# Mutating a minibinder against a BolA family protein

The target is a BolA family transcriptional regulator from Alphaproteobacteria.

Target sequence: MLKAQRIEEALKKVFQESSIDIVNDSEAHRGHAGYTDGETHFKVSIKSSKFSGMSRLQKHRCVHEALGPKLLSEIHALELQLTED

Starting binder sequence: QDVSFAFREGGRMIPLLEVMERASRRQRRRLFRRLRRAARRLPPRQRRAFRRALRRERNGGEGLGRFMHRELSPELIRLLARAFREMAEELSR

All structures and changes in binding described here are computational predictions, not laboratory measurements.

## L72T

Leu72 lies in a loop of the starting binder, which cannot be placed reliably on the target. With threonine here, predicted binding is greatly improved, and the variant becomes the parent for further mutation. The binder now docks in a defined way, although Thr72 only grazes target His32. So faint a contact does not explain the gain; the smaller, more polar side chain may instead help the loop adopt a suitable shape.

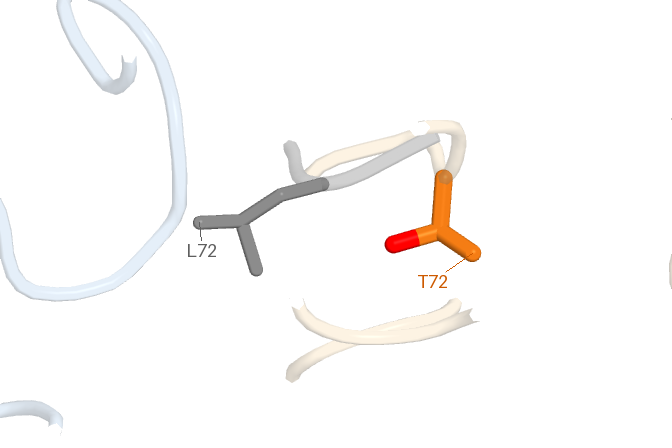
L72T, with the old side chain in gray and the new in orange; target residues, blue elsewhere, are too distant to be drawn. In every panel, a dashed line is a polar contact in that particular model; the text goes by what most predictions agree on, which may be fewer bonds.

## S4Y and T72N

Ser4, in the binder's first strand, hydrogen-bonds to target His60 and pairs its backbone with target Leu80. It becomes tyrosine, while Thr72, beside target His32, becomes asparagine. Computed binding goes down sharply. Tyr4 keeps the backbone pairing, lies against target Arg56, His60, Leu80 and Leu82, and hydrogen-bonds to the Arg56 backbone instead of His60. Asn72 bonds to target Asp25. Losing the serine's bond may outweigh the added packing, but the two mutations cannot be judged separately.

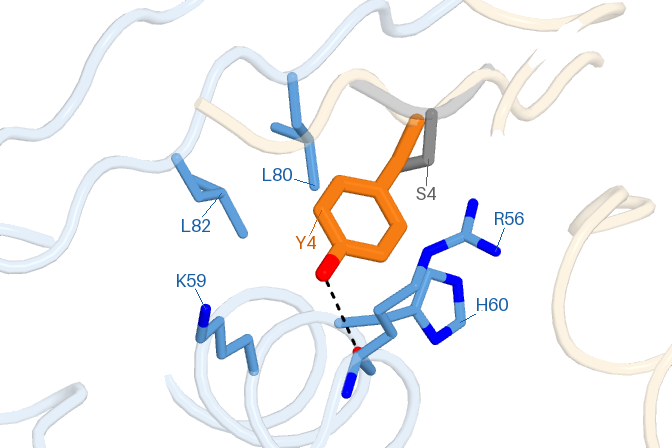
S4Y with target Arg56, Lys59, His60, Leu80 and Leu82.

## M13K and I77V

Met13, in the binder's second strand, rests on target Ile75, whereas Ile77, in its fifth helix, has no lasting target contact. Mutating both greatly reduces predicted binding and leaves no reliable model of the complex. A charged lysine is plausibly a poor partner for the hydrophobic Ile75, though the shorter Val77 could also disturb the binder's fold.

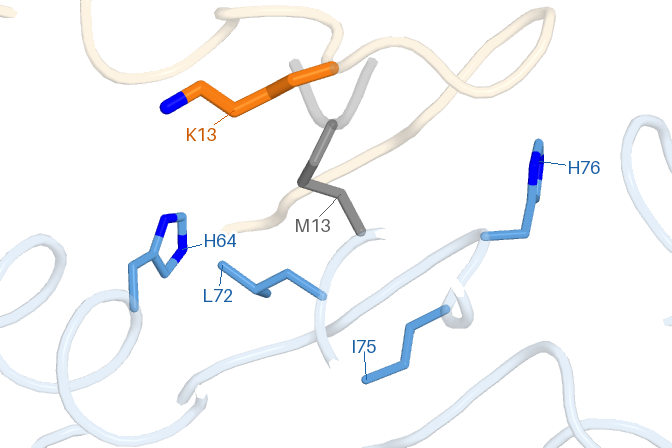
M13K with target His64, Leu72, Ile75 and His76.

## P74L

Pro74, in the binder's fifth helix, brushes target Ala33. Leucine here causes a large drop in computed binding, and the binder's placement becomes uncertain. Proline restricts the backbone and often suits the start of a helix, so its value may lie more in local shape than in contact.

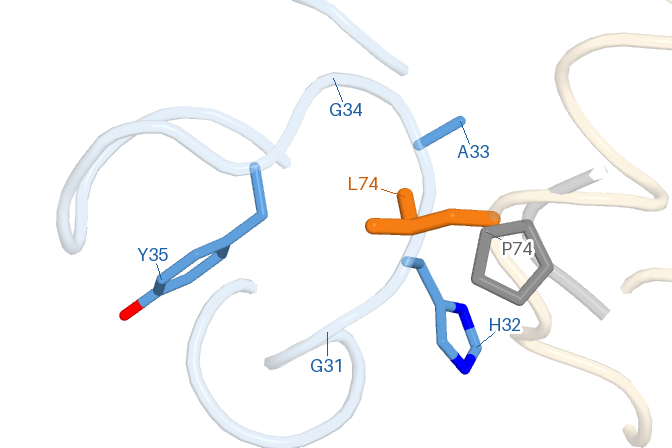
P74L overlaid on the parent complex, with target Gly31 through Tyr35.

## D2W and A6I

Both mutations fall in the binder's first strand. Asp2 forms a salt bridge with target Lys59, lies against Arg56 and pairs its backbone with Leu82, while Ala6 pairs with target Leu78. Predicted binding is much reduced, and no dependable docking emerges. Tryptophan removes a negative charge from a positive patch, and isoleucine adds bulk along the paired strand; either could contribute.

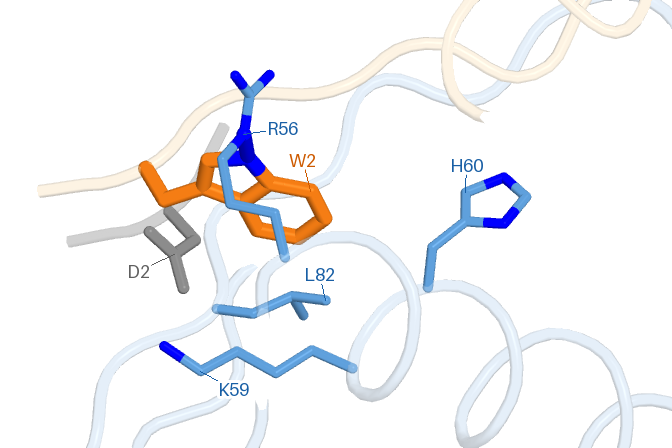
D2W with target Arg56, Lys59, His60 and Leu82.

## S4V

Binder Ser4, the hydrogen-bond partner of target His60, now changes alone. Computed binding falls steeply, and the complex is no longer well defined. Valine generally suits a strand, but it is larger than serine and has no hydroxyl. The site appears to prefer a small polar group that can bond to the histidine.

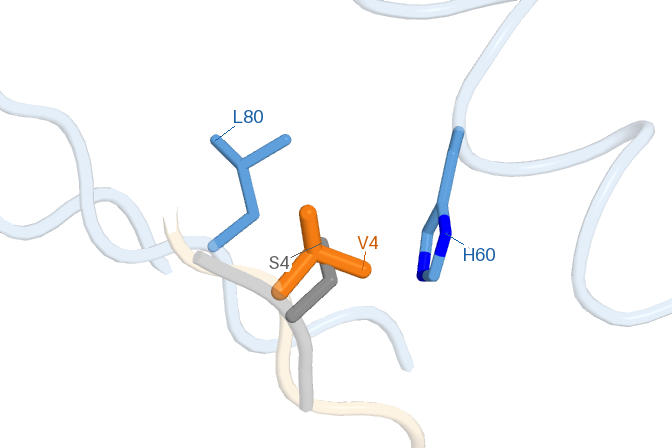
S4V with target His60 and Leu80.

## V3Y and F7N

In the same binder strand, Val3 makes a backbone hydrogen bond to target Arg56, and Phe7 covers target Ala77. The double mutation brings a large reduction in predicted binding, with no trustworthy arrangement of the two proteins. Asparagine would cover the alanine's methyl group poorly, although Tyr3 may share responsibility.

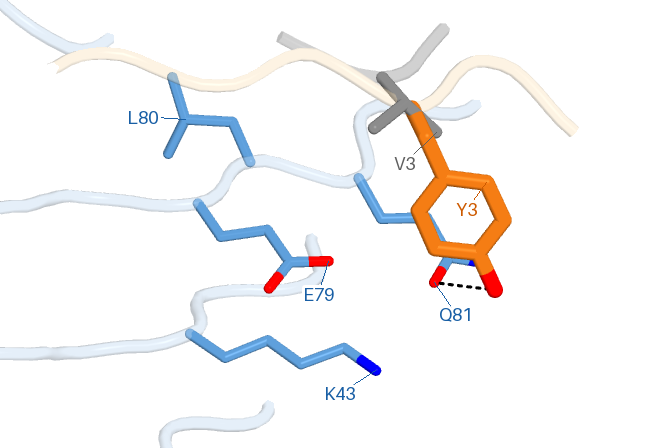
V3Y with target Lys43, Glu79, Leu80 and Gln81.

## R34L and P74L

Leucine again replaces binder Pro74, near target Ala33, and also replaces Arg34, a second-helix residue with no persistent target contact. Computed binding ends far below the parent's. This time the complex can be modelled: Leu74 meets target His29 and Tyr35, while Leu34 stays out of the interface. Other contacts appear, but binder His69 loses its backbone hydrogen bond to His29. As with P74L alone, added hydrophobic surface seems a poor substitute for proline's rigidity.

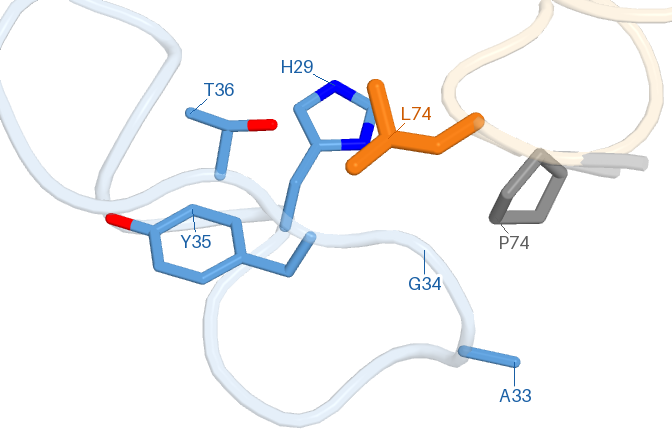
P74L with target His29, Ala33, Gly34, Tyr35 and Thr36.

## R70E

Arg70, in the binder's fourth helix, does not steadily engage the target. Reversing its charge leaves predicted binding essentially unchanged, and the mutation is not kept. Glu70 skims target His32, and the backbone of binder Glu71 bonds to that histidine, while binder Arg8 loses a bond to the backbone of target Leu72. Charge probably matters little at this peripheral position.

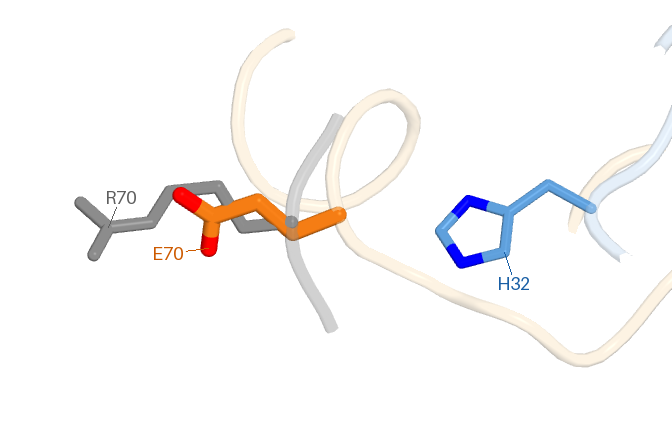
R70E with target His32.

## G63A

Gly63 also sits in the binder's fourth helix without a regular partner on the target. Alanine sends computed binding up substantially, and G63A joins L72T in the parent. Ala63 makes no steady target contact either, and the salt bridge from binder Glu62 to target Arg56 is lost in this model, so the contacts offer no explanation. Alanine favors helices far more than glycine does and may steady this one.

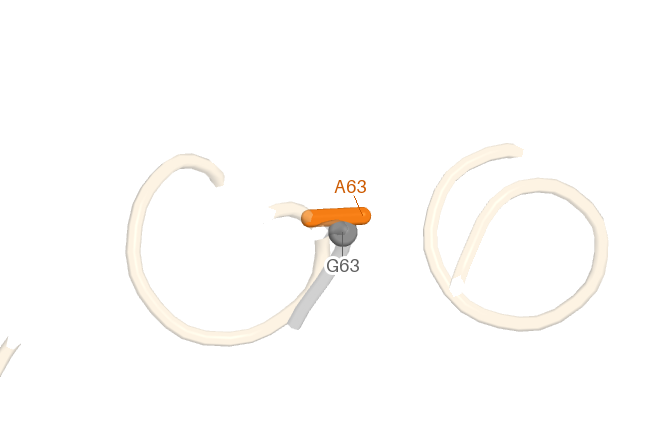
G63A, with no target residue near enough to be drawn.

## A6V

Binder Ala6 engages target Leu78 through backbone hydrogen bonding. With valine in its place, predicted binding is strongly reduced. Val6 keeps the pairing and reaches target His64, but binder Met13 loses contact with target Ile75, and binder His69 with target Asp25. The branched side chain may act as a wedge that loosens other parts of the interface.

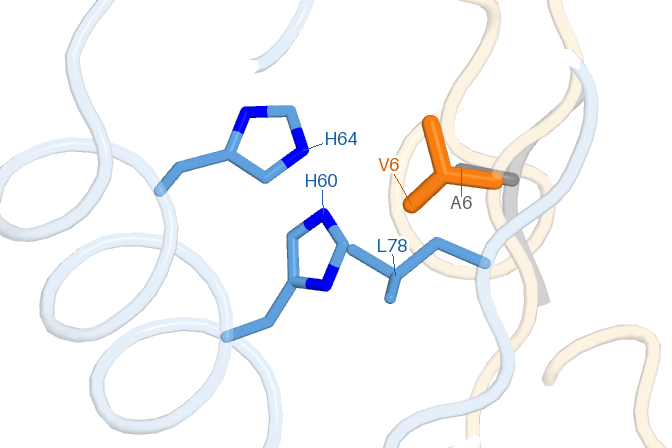
A6V with target His60, His64 and Leu78.

## E18F

Glu18, in the binder's first helix, lies against target Leu57 and forms a salt bridge with Arg61. Computed binding holds about level with phenylalanine, and the parent keeps glutamate. The ring spreads across target Leu57, His60, Arg61 and His64, and further packing appears elsewhere. These gains may roughly repay the loss of the salt bridge.

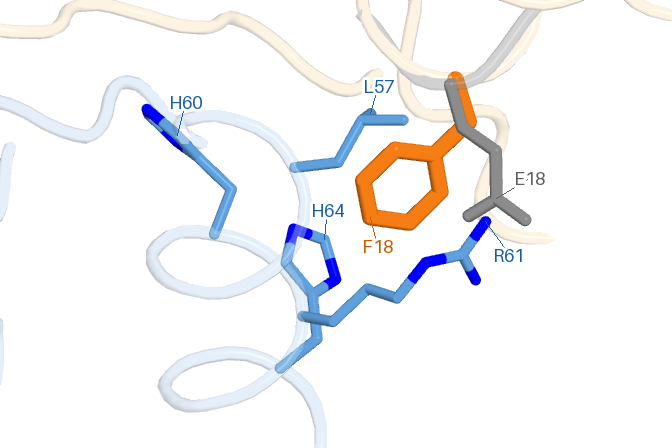
E18F with target Leu57, His60, Arg61 and His64.

## V3Y and P74F

In the current parent, Val3 lightly contacts target His60 and Glu79 through Gln81, and Pro74 rests on target Gly34. Making both aromatic lowers predicted binding greatly. Tyr3 hydrogen-bonds to target Glu79, but Phe74 finds no stable partner, and binder Phe7 leaves target Ala77. The result agrees with the earlier losses at both positions without showing which matters more.

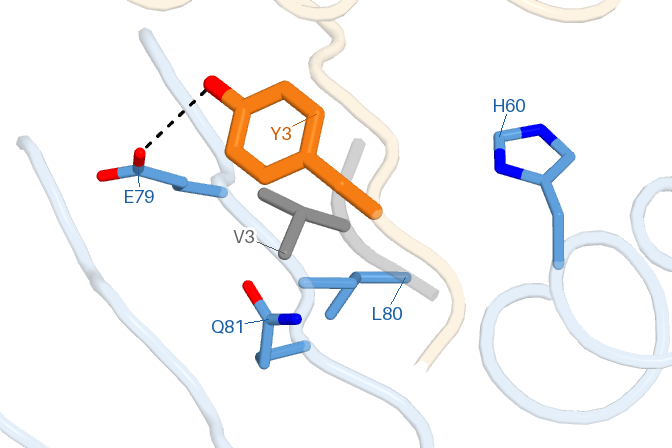
V3Y with target His60, Glu79, Leu80 and Gln81.

## A6I

Isoleucine now replaces binder Ala6, the backbone partner of target Leu78, with no accompanying mutation. Computed binding goes down, though less than with valine. Ile6 keeps the pairing and presses against target His60 and Leu78, while binder Ser4 and Met13 lose their packing against target His60 and Ile75, respectively. Both branched residues thus disturb Met13, which suggests crowding, although the penalty does not simply follow size.

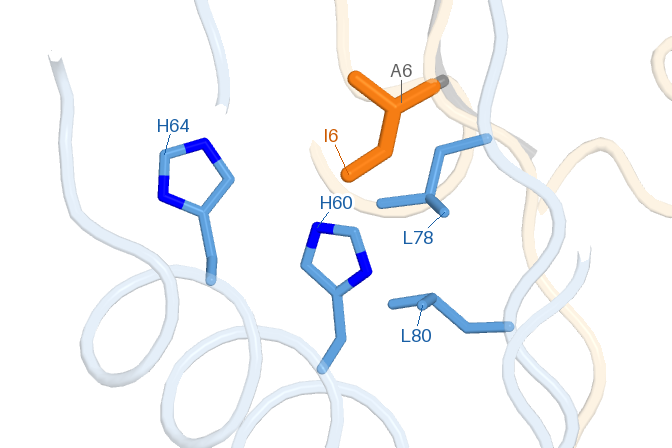
A6I with target His60, His64, Leu78 and Leu80.

## R8N and H69Y

Arg8, in the binder's first strand, hydrogen-bonds to the backbones of target Ser73 and Ile75 and pairs with His76. His69, in the binder's fourth helix, touches target Asp25 and makes a backbone hydrogen bond to His29. Together the mutations improve predicted binding, and both pass into the parent.

Asn8 preserves the arginine's hydrogen bonds with a shorter side chain. Tyr69 keeps the bond to target His29, adds one to Asp25, and nestles among Asp25, His29, His41, Ala77 and Glu79. Binder Ser73 also gains contact with target His32. A larger ring with a polar tip plausibly suits this partly acidic site, but neither mutation is tested alone, so the credit belongs to the pair.

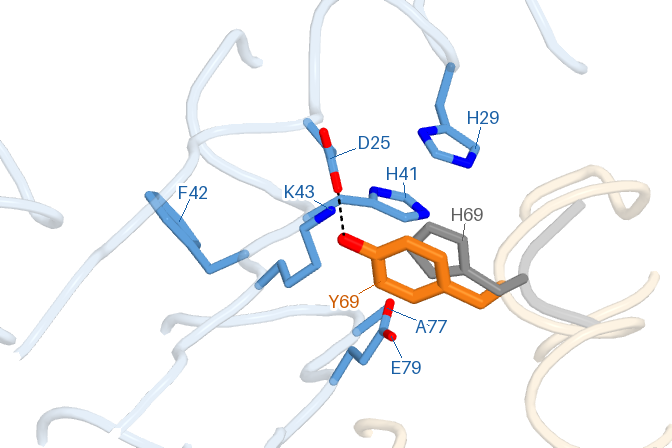
H69Y with target residues including Asp25, His29, His41, Ala77 and Glu79.

## V3F and S4M

Larger hydrophobic residues replace binder Val3, whose backbone bonds to target Arg56, and Ser4, which bonds to target His60. A large fall in computed binding follows, and the parent stands. Phe3 touches target Gln81. Met4 retains the backbone pairing and lies against target Arg56, His60 and Leu82, but the serine's hydrogen bond is gone, and binder Leu17 loses contact with His60. Binder Glu18 now bonds to that histidine, apparently without compensating. Phe3 may contribute, but the result fits the other replacements of Ser4.

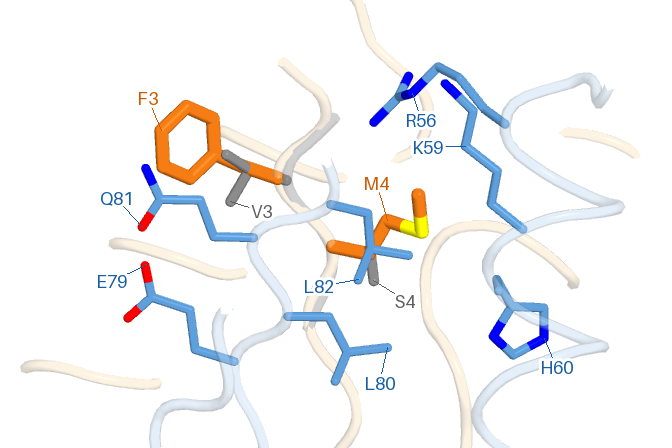
S4M and V3F with target Arg56, Lys59, His60 and Glu79 through Leu82.

## The design with R8N, G63A, H69Y and L72T

The best design overall carries these four mutations. Its predicted binding is greatly improved over the start, and its interface is modelled with confidence.

Final sequence: QDVSFAFNEGGRMIPLLEVMERASRRQRRRLFRRLRRAARRLPPRQRRAFRRALRRERNGGEALGRFMYRETSPELIRLLARAFREMAEELSR

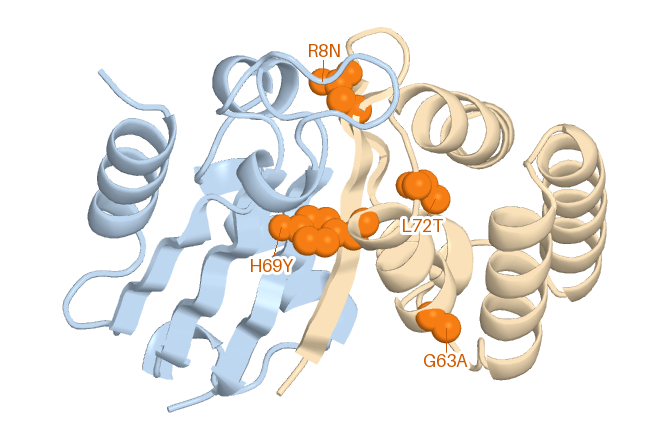
The whole final complex, with the target in pale blue, the binder in pale orange and the side chains that differ from the start as orange spheres.

## What this target wants from a binder

The predictions favor a binder strand that pairs along the target's backbone, with binder positions 2, 4, 6 and 8 opposite target Leu82, Leu80, Leu78 and His76. Single mutations support serine at 4, bonded to target His60, and a compact alanine at 6. Aspartate at 2 complements target Lys59, and either asparagine or arginine at 8 supplies hydrogen bonds to the target backbone. Hydrophobic binder residues Phe7 and Met13 cover target Ala77 and Ile75, though they and Asp2 are only ever mutated alongside another residue.

Around the strand, the models favor tyrosine at binder position 69, reaching target Asp25, in combination with Asn8. In the final complex, binder Glu18, Glu62 and Arg66 form salt bridges with target Arg61, Arg56 and Glu79, although phenylalanine serves about equally at 18. The largest predicted gains come from binder Thr72 and Ala63, which have little or no target contact and probably act through the binder's shape.

The predictions argue against enlarging binder positions 4 and 6 or replacing Pro74 and, less certainly, against aromatic residues at 3. Several such mutations add local contacts yet reduce computed binding, so new packing should be weighed against the hydrogen bonds, neighboring contacts and backbone rigidity it may cost.